The target was the malonate decarboxylase acyl carrier protein, a small subunit of a bacterial enzyme that breaks down malonate.

Target sequence: MEILNFQFPSSKVKARRAHVGVVGSGDLEILMEPSIDDATHVTIQTSVTGFGDTWKAVLERFLGQHPEAASIEINDFGATPGTVALRLQQAVEESQS

The binder was a 120-residue nanobody, starting from: EVQLVESGGGVVQPGGSLRLSCAASGFTFSRYGMYWYRQAAGIERELIASIFTGGGTSYVDSVKGRFTISRDNSENTMYLQMNSLRAEDTGLYYCAALLVSYDGDDKSYWGQGTLVTVSS

Computed backbone of the complex, before any changes:
């Protein structure tokens, strides 16, 4: 079990709340909320250690399309990068509707 | 010594174009995300464009379609192409470099700013 914390620049526009995904092997749960400040904060609790650089790369790709200031909590149970990207996109779509 | 030096600011009429440059030295440019911020009088500095280490870009809605961020890692330089300028784009434009780390050793550097004035 590993906990990772990232902070990224963001626009001043706040993200809206979303909650997606499931607690289960090979998947992840994401809670997205408006950020308190003008930065995006991501906290990841993951069952798989040693993938911090992979998480950074996935998050940078995602935030390239979504600069809104968010507080994102991720509970990961061994999701592939593709599943992570899918769940992040679901969170954005839910937060914007 | 780390330096970020902006250039290319000036006075331009509405509808005009400018290209800003940010020349970097003193750090491994390719390992940093690069960002443009702007600050109008009486307003807090705001992020307007980002370019990540992998080349992905992001823009705020107010500049999307008009501004293009780019980088040339071989020249340690980031650019902002600004087209269709409006009076609202007037302000001091800063470049910034950020190394994001999950182990708490983030690093950030800022330039001094270059002034863009959009007026008749």
């Amino acid at each position: 079990m590993e906990i990772l914390n990232f902070q990224f620049p963001s626009s001043k526009v706040k993200a809206r709340r979303a909650h997606v995904g499931v607690v289960g092997s090979g998947d992840l749960e994401i809670l997205m909320e408006p950020s308190i400040d003008d930065a995006t904060h991501v906290t990841i609790q993951t069952s798989v250690t040693g993938f911090g650089d992979t998480w950074k790369a996935v998050l940078e790709r995602f935030l390239g399309q979504h600069p809104e200031a968010a507080s994102i909590e991720i509970n990961d149970f061994g999701a592939t990068p593709g599943t992570v990207a899918l769940r992040l996109q679901q969170a954005v779509e839910e937060s914007q509707s | 010594e780390v330096q970020l030096v902006e250039s290319g600011g000036g006075v331009v009429q509405p509808g005009g174009s400018l290209r800003l440059s940010c020349a970097a030295s003193g750090f491994t440019f390719s390992r940093y995300g690069m960002y443009w911020y702007r600050q109008a009088a009486g307003i807090e500095r705001e992020l307007i464009a980002s370019i990540f280490t992998g080349g992905g870009t992001s823009y705020v809605d107010s500049v999307k379609g008009r501004f293009t961020i780019s980088r040339d890692n071989s020249e340690n330089t980031m650019y902002l192409q600004m087209n269709s300028l409006r009076a609202e784009d007037t302000g001091l434009y800063y470049c910034a470099a950020l190394l994001v780390s999950y182990d708490g050793d983030d690093k950030s550097y800022w330039g001094q700013g270059t002034l863009v004035t959009v007026s008749s």

The site on the target comprised a strand from Leu4 to Pro9, the following loop through Ser10, Ser11 and Lys12, and a helical face from Gly52 to Gly64, with Asp38 and Pro67 nearby. Residues are numbered sequentially along each chain, not by an antibody scheme. All structures were computed, and every change in binding reflects how a prediction model rated the interface, not a measurement.

At the start, the binder's Tyr35, Leu47 and Leu98 gathered around target Pro9. CDR2 met the helical face, CDR3 touched both strand and helix, and framework Glu44 formed a salt bridge with target Lys12. Each design was built on, and compared with, the best so far, called the working design.

## Design 1: Leu98Asp + Val100His

The CDR3 swaps Leu98Asp + Val100His made the modelled interaction much weaker. Binder Leu98 had rested against target Pro9, while Val100 had touched target Phe8 and hydrogen-bonded through its backbone to target Lys56. The variant could not be placed reliably on the target. Charged or polar groups probably suited this nonpolar patch poorly, though neither swap was tested alone.

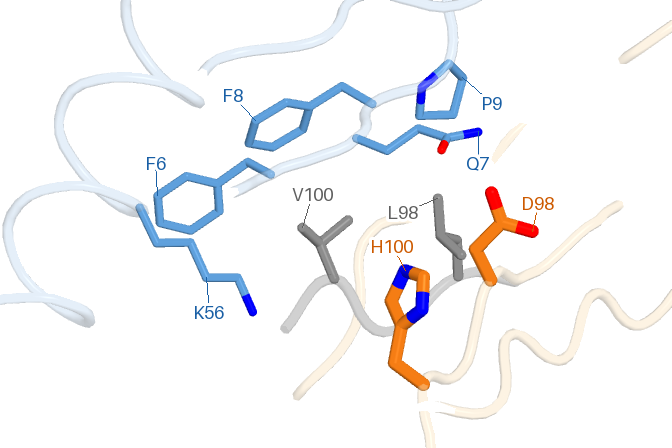
Leu98Asp + Val100His laid onto the earlier pose, with old side chains gray, new ones orange, and target Phe6, Gln7, Phe8, Pro9 and Lys56 blue. Dashes in these pictures mark polar contacts in a single prediction; only those that persist from model to model count as bonds in the text.

## Design 2: Phe52Asn + Tyr102His

With Phe52Asn + Tyr102His, the predicted interaction weakened sharply. In CDR2, Phe52 had lain against target Glu60, Leu63 and Gly64, and in CDR3, Tyr102 had covered target Leu4, Phe6 and Gly52. No dependable binding arrangement emerged afterward. Both replacements were smaller and more polar, so lost packing at either position could have been responsible.

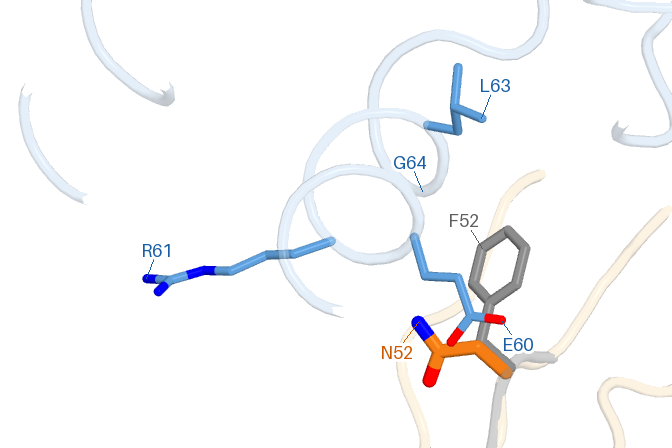
Phe52Asn laid onto the earlier pose, beside target Glu60, Arg61, Leu63 and Gly64.

## Design 3: Gly33Thr + Thr57Glu

Gly33Thr + Thr57Glu gave a far weaker modelled interaction. Gly33 in CDR1 had no consistent partner on the target, and Thr57 in CDR2 only grazed target Gly64 and Gln65. The variant's placement was uncertain, and such sparse contacts neither explained the loss nor showed which swap caused it.

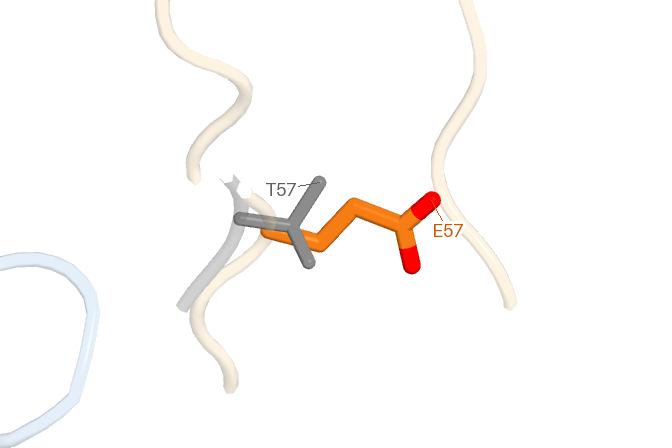
Thr57Glu, with no target residue close enough to be drawn.

## Design 4: Ser58Tyr

The modelled interaction became much weaker with Ser58Tyr in CDR2. The serine had sat against target Gly64 and hydrogen-bonded to its backbone, whereas the tyrosine variant found no well-defined position. A glycine in a helix lets a partner approach closely, and a large aromatic ring probably did not fit that narrow space.

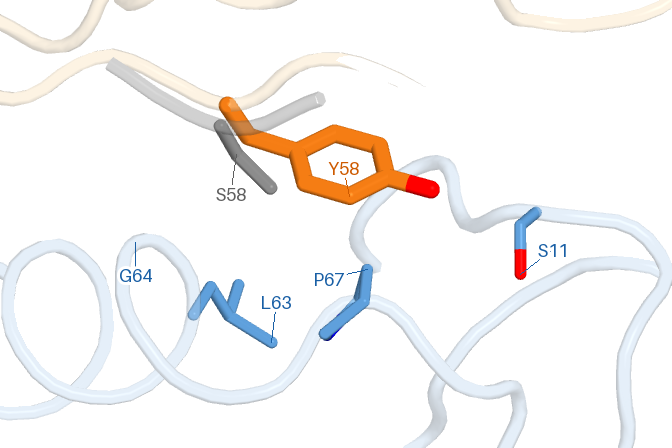
Ser58Tyr with target Ser11, Leu63, Gly64 and Pro67.

## Design 5: Phe52His

Phe52His, made alone, greatly weakened the predicted interaction. The phenylalanine had contacted target Glu60, Leu63 and Gly64, but no trustworthy contacts could be assigned to the histidine. Since histidine is also a flat ring, this stretch of helix seemed to need the greater size or hydrophobicity of phenylalanine.

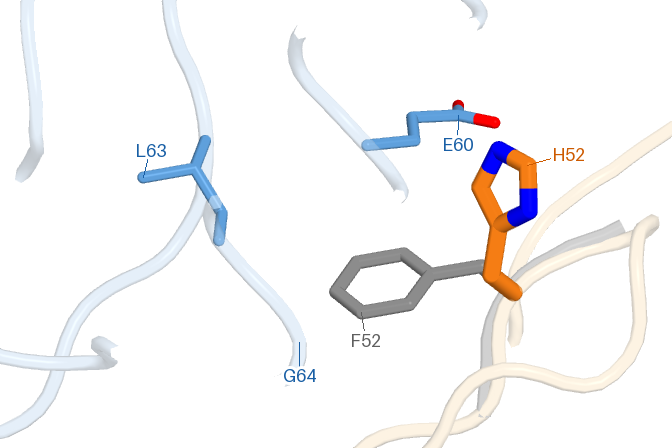
Phe52His laid onto the earlier pose, near target Glu60, Leu63 and Gly64.

## Design 6: Tyr35Trp

A much weaker modelled interaction followed Tyr35Trp in CDR1, so the starting sequence remained the working design. The tyrosine had leaned on target Pro9, and with tryptophan the complex was no longer predicted with confidence. Aromatic rings often pair well with proline, but the larger indole may have crowded a spot shared with binder Leu47 and Leu98.

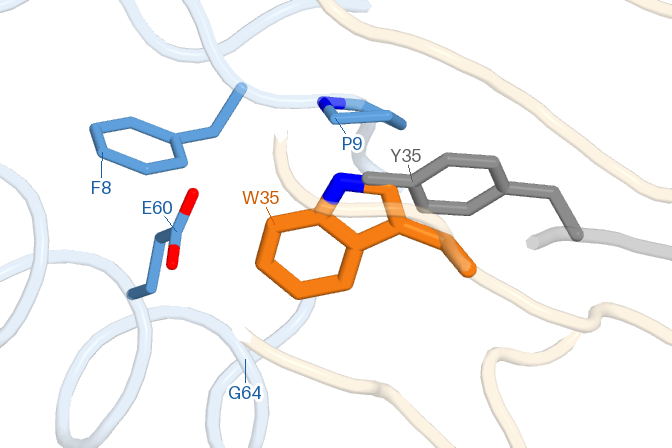
Tyr35Trp with target Phe8, Pro9, Glu60 and Gly64.

## Design 7: Leu98Met + Asp106Asn

Leu98Met + Asp106Asn made the modelled interaction stronger, and both swaps entered the working design. Methionine kept the leucine's contact with target Pro9. Where the aspartate had only brushed target Gln7, asparagine hydrogen-bonded to its backbone. Binder Tyr102 and Gly104 also gained backbone-to-backbone hydrogen bonds with target Asn5.

CDR3 thus appeared to settle along the target strand. Asparagine can donate a side-chain hydrogen bond, unlike charged aspartate, and flexible methionine may have eased the fit, but their contributions were not separated.

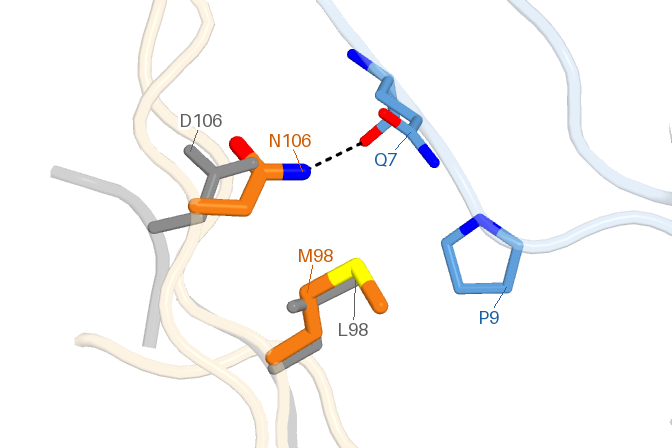
Leu98Met + Asp106Asn beside target Gln7 and Pro9.

## Design 8: Gly104Pro

Gly104Pro in CDR3 left the predicted interaction far weaker. The glycine had shared a backbone hydrogen bond with target Asn5, and the proline variant had no reliable placement. Proline lacks an amide hydrogen and tightly restricts backbone angles, so it may have distorted the whole stretch of loop lying along the strand.

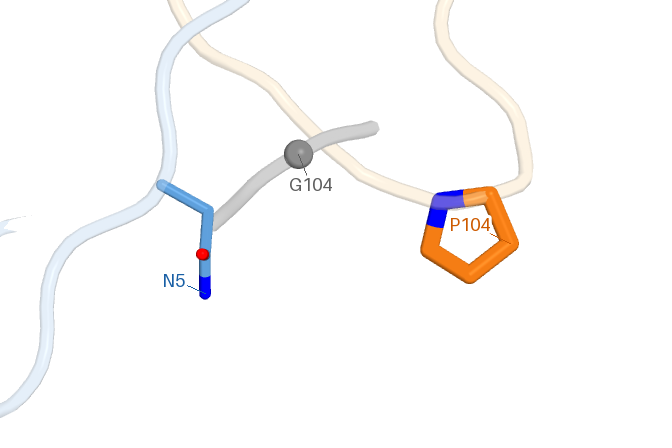
Gly104Pro laid onto the earlier pose, next to target Asn5.

## Design 9: Asn106Tyr

After Asn106Tyr, the modelled interaction was much weaker. The asparagine had hydrogen-bonded to the backbone of target Gln7, while the new complex was too uncertain to interpret. Tyrosine carries its polar group at the end of a bulky ring, probably too far out to serve the same role.

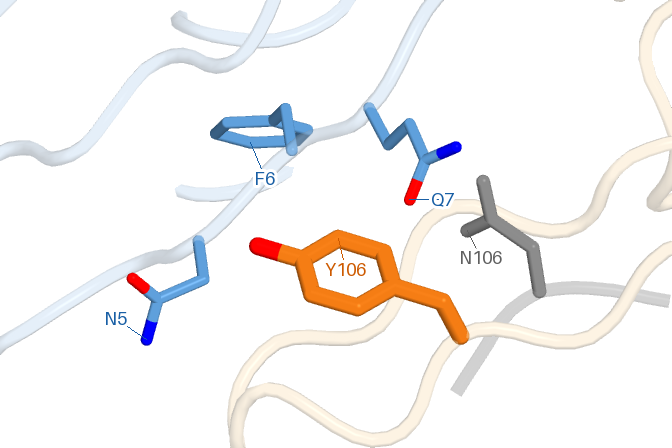
Asn106Tyr with target Asn5, Phe6 and Gln7.

## Design 10: Ser58Thr

Ser58Thr weakened the modelled interaction, and serine was retained. Threonine still touched target Gly64 but lost the hydrogen bond to its backbone. Both side chains carry a hydroxyl, so the added methyl group may have turned that hydroxyl away from the helix or hindered a close approach.

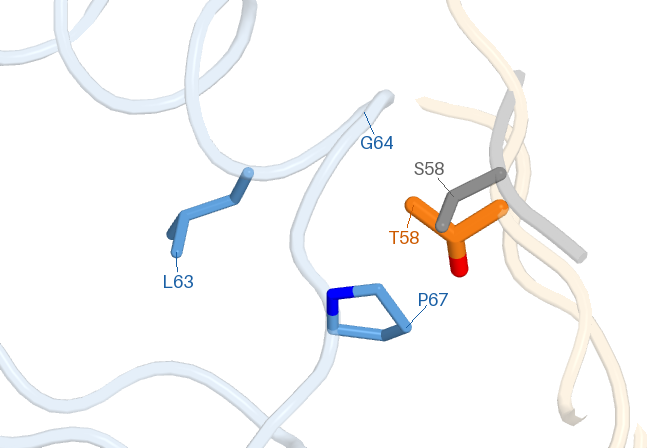
Ser58Thr beside target Leu63, Gly64 and Pro67.

## Design 11: Gly33Ser

With Gly33Ser, the predicted interaction grew stronger, and the swap was carried forward. Glycine had offered the target no lasting contact, whereas serine hydrogen-bonded to target Glu60. Elsewhere, binder Phe52 lost its contact with target Gly64, binder Ser58 lost its hydrogen bond to that residue, and the backbone of binder Val100 no longer bonded to target Lys56. A small hydroxyl suits a nearby carboxylate and plausibly helped, although the accompanying shifts left the cause uncertain.

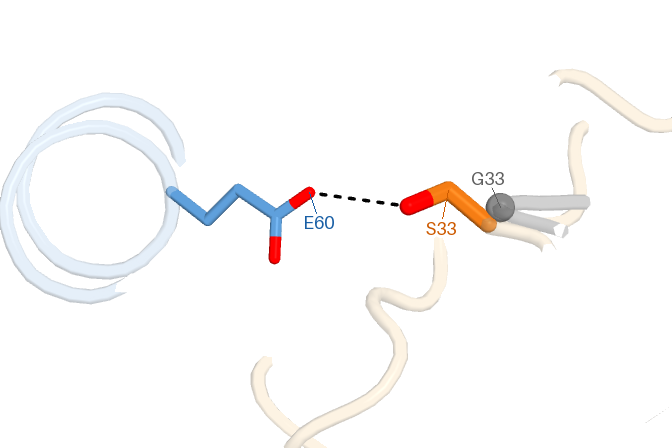
Gly33Ser with target Glu60.

## Design 12: Phe52Val

Phe52Val produced a much weaker modelled interaction. Valine kept the contact with target Glu60 and added one with target Gly64. Binder Thr53 gained a hydrogen bond to target Glu60, and binder Ser58 met target Gln65 and switched its hydrogen bond from the backbone of target Leu63 to that of Gly64.

In the framework, however, Leu47 lost target Pro9 and Val60 lost target Ser11. The smaller side chain may have let the nanobody tip toward the helix at the expense of the strand and loop.

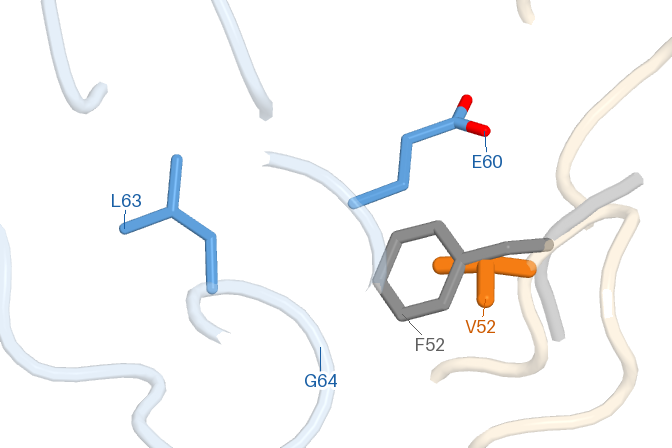
Phe52Val near target Glu60, Leu63 and Gly64.

## Design 13: Asn106Gly

The predicted interaction weakened greatly with Asn106Gly. The swap removed the side chain that had bonded to the backbone of target Gln7, and no convincing complex was obtained. Glycine may also have loosened CDR3. Together with the tyrosine result, this suggested a need for a compact polar side chain here.

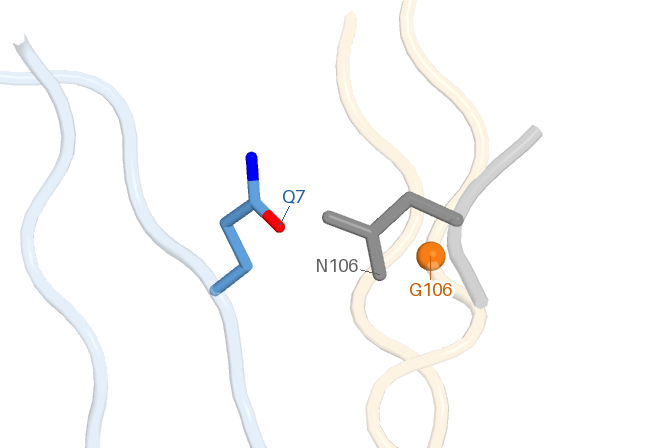
Asn106Gly next to target Gln7.

## Design 14: Gly104Thr

Gly104Thr left the modelled interaction about the same and was not kept. The glycine's backbone hydrogen bond with target Asn5 disappeared, and threonine found no stable partner. Binder Tyr102 lost its hydrogen bonds to target Asp53, as did binder Ser58 its bond to target Leu63.

In return, binder Phe52 reached target Gly64, binder Tyr102 reached target Leu4, and the backbone of binder Val100 bonded to target Lys56. These changes may have balanced out, which suggested that proline's earlier cost came more from its shape than from the missing bond.

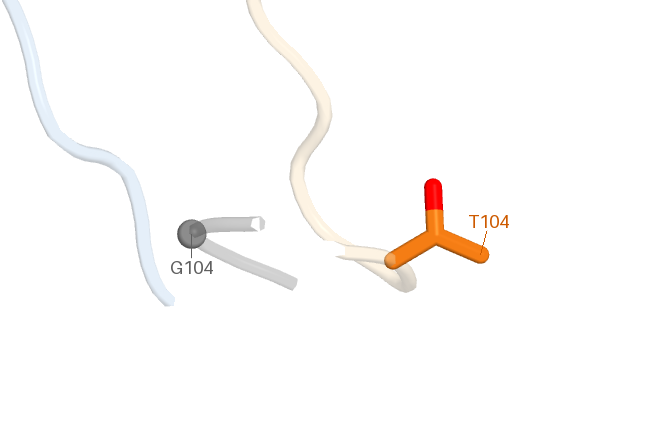
Gly104Thr with the old binder laid onto the new pose and no target residue near enough to be drawn.

## Design 15: Thr53Arg + Ser101Leu

Together, Thr53Arg + Ser101Leu made the modelled interaction far weaker. Thr53 in CDR2 had only skimmed target Glu60, and Ser101 in CDR3 had made marginal contact with target Asn5 and Phe6. The variant could not be positioned with confidence. Arginine can pair with acidic residues, but both replacements added bulk, and either might have obstructed the fit.

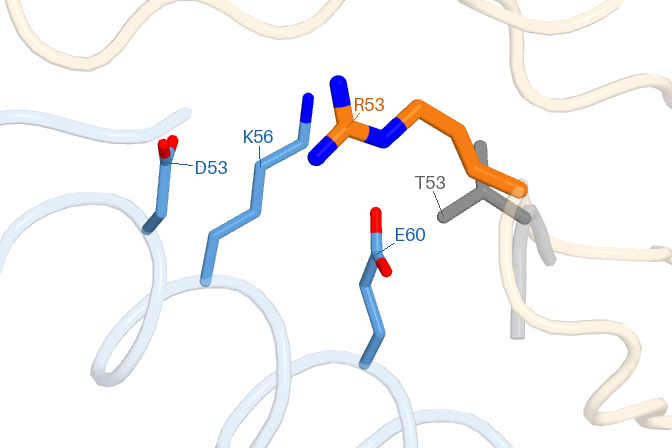
Thr53Arg with target Asp53, Lys56 and Glu60.

## Design 16: Gly56Ile

A stronger modelled interaction came with Gly56Ile in CDR2, which joined the working design. The glycine had made no persistent contact, while isoleucine lay against target Arg61. Binder Ser58 regained its hydrogen bond to the backbone of target Gly64, and binder Val100 came to rest on target Lys56, although binder Ser33 lost its bond to target Glu60. Arginine has a hydrocarbon stem beneath its charged tip, and covering it with a nonpolar side chain probably contributed to the gain.

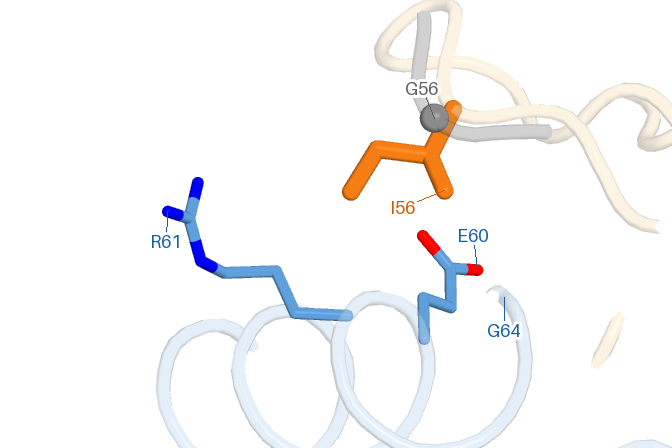
Gly56Ile beside target Glu60, Arg61 and Gly64.

## Design 17: Ser33Asp

The predicted interaction was essentially unchanged by Ser33Asp, so serine stayed. By then the serine was only in light contact with target Glu60. Aspartate formed a salt bridge with target Lys56 but also brought its negative charge close to that glutamate, and attraction and repulsion may have cancelled. New contacts of binder Ile56 with target Glu60 and binder Val100 with target Phe6 brought no net benefit.

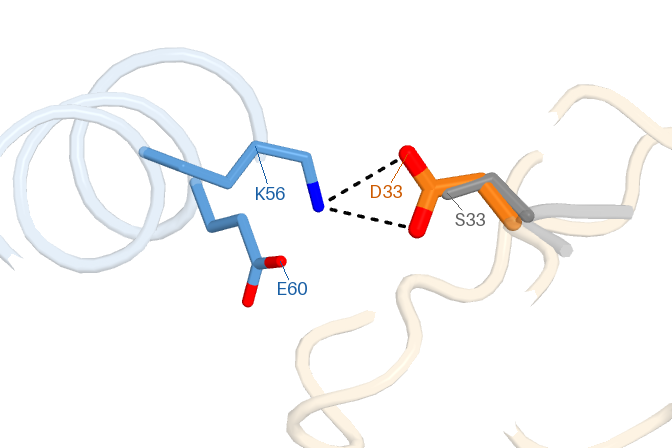
Ser33Asp with target Lys56 and Glu60.

## The final design

Design 16 was the best overall, carrying Gly33Ser + Gly56Ile + Leu98Met + Asp106Asn. Its modelled interaction was much stronger than that of the start, and its interface was predicted with confidence.

Final sequence: EVQLVESGGGVVQPGGSLRLSCAASGFTFSRYSMYWYRQAAGIERELIASIFTGGITSYVDSVKGRFTISRDNSENTMYLQMNSLRAEDTGLYYCAAMLVSYDGDNKSYWGQGTLVTVSS

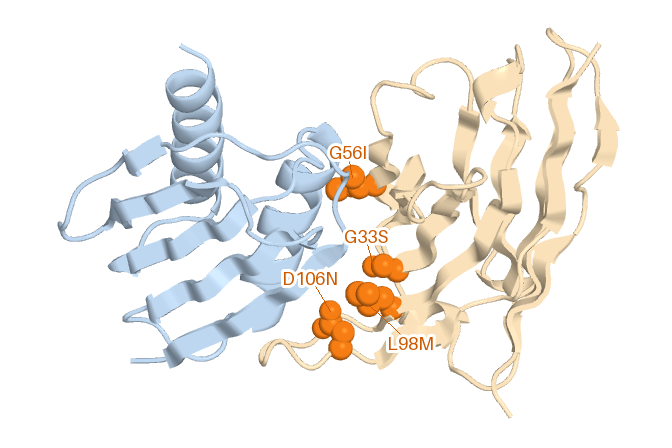
The whole final complex, with the target pale blue, the binder pale orange and the side chains that differ from the start as orange spheres.

## What the predictions favored

Along the target strand, the predictions favored a CDR3 whose backbone, from Tyr102 to Gly104, paired with target Asn5, and a compact amide at binder position 106 for the backbone of target Gln7. Nonpolar and aromatic side chains covered the rest: binder Tyr35, Leu47 and Met98 on target Pro9, binder Val100 on target Phe8, and binder Tyr102 on target Phe6. Framework contacts with target Ser11 and Lys12 were present in the final design, but were never tested directly.

At the helix, they favored binder Phe52 against target Glu60 and Leu63, a hydrophobic side chain at binder position 56 against target Arg61, and a small serine at binder position 58 to reach the target backbone. At binder position 33, serine fared better than glycine, and aspartate did about as well as serine.

The swaps to avoid in the binder were extra bulk at positions 35 and 58, smaller or more polar residues at 52, proline at 104, and tyrosine or glycine at 106. The predictions also disfavored polar replacements at 98, 100 and 102 and larger residues at 53, 57 and 101, though that evidence came only from paired swaps.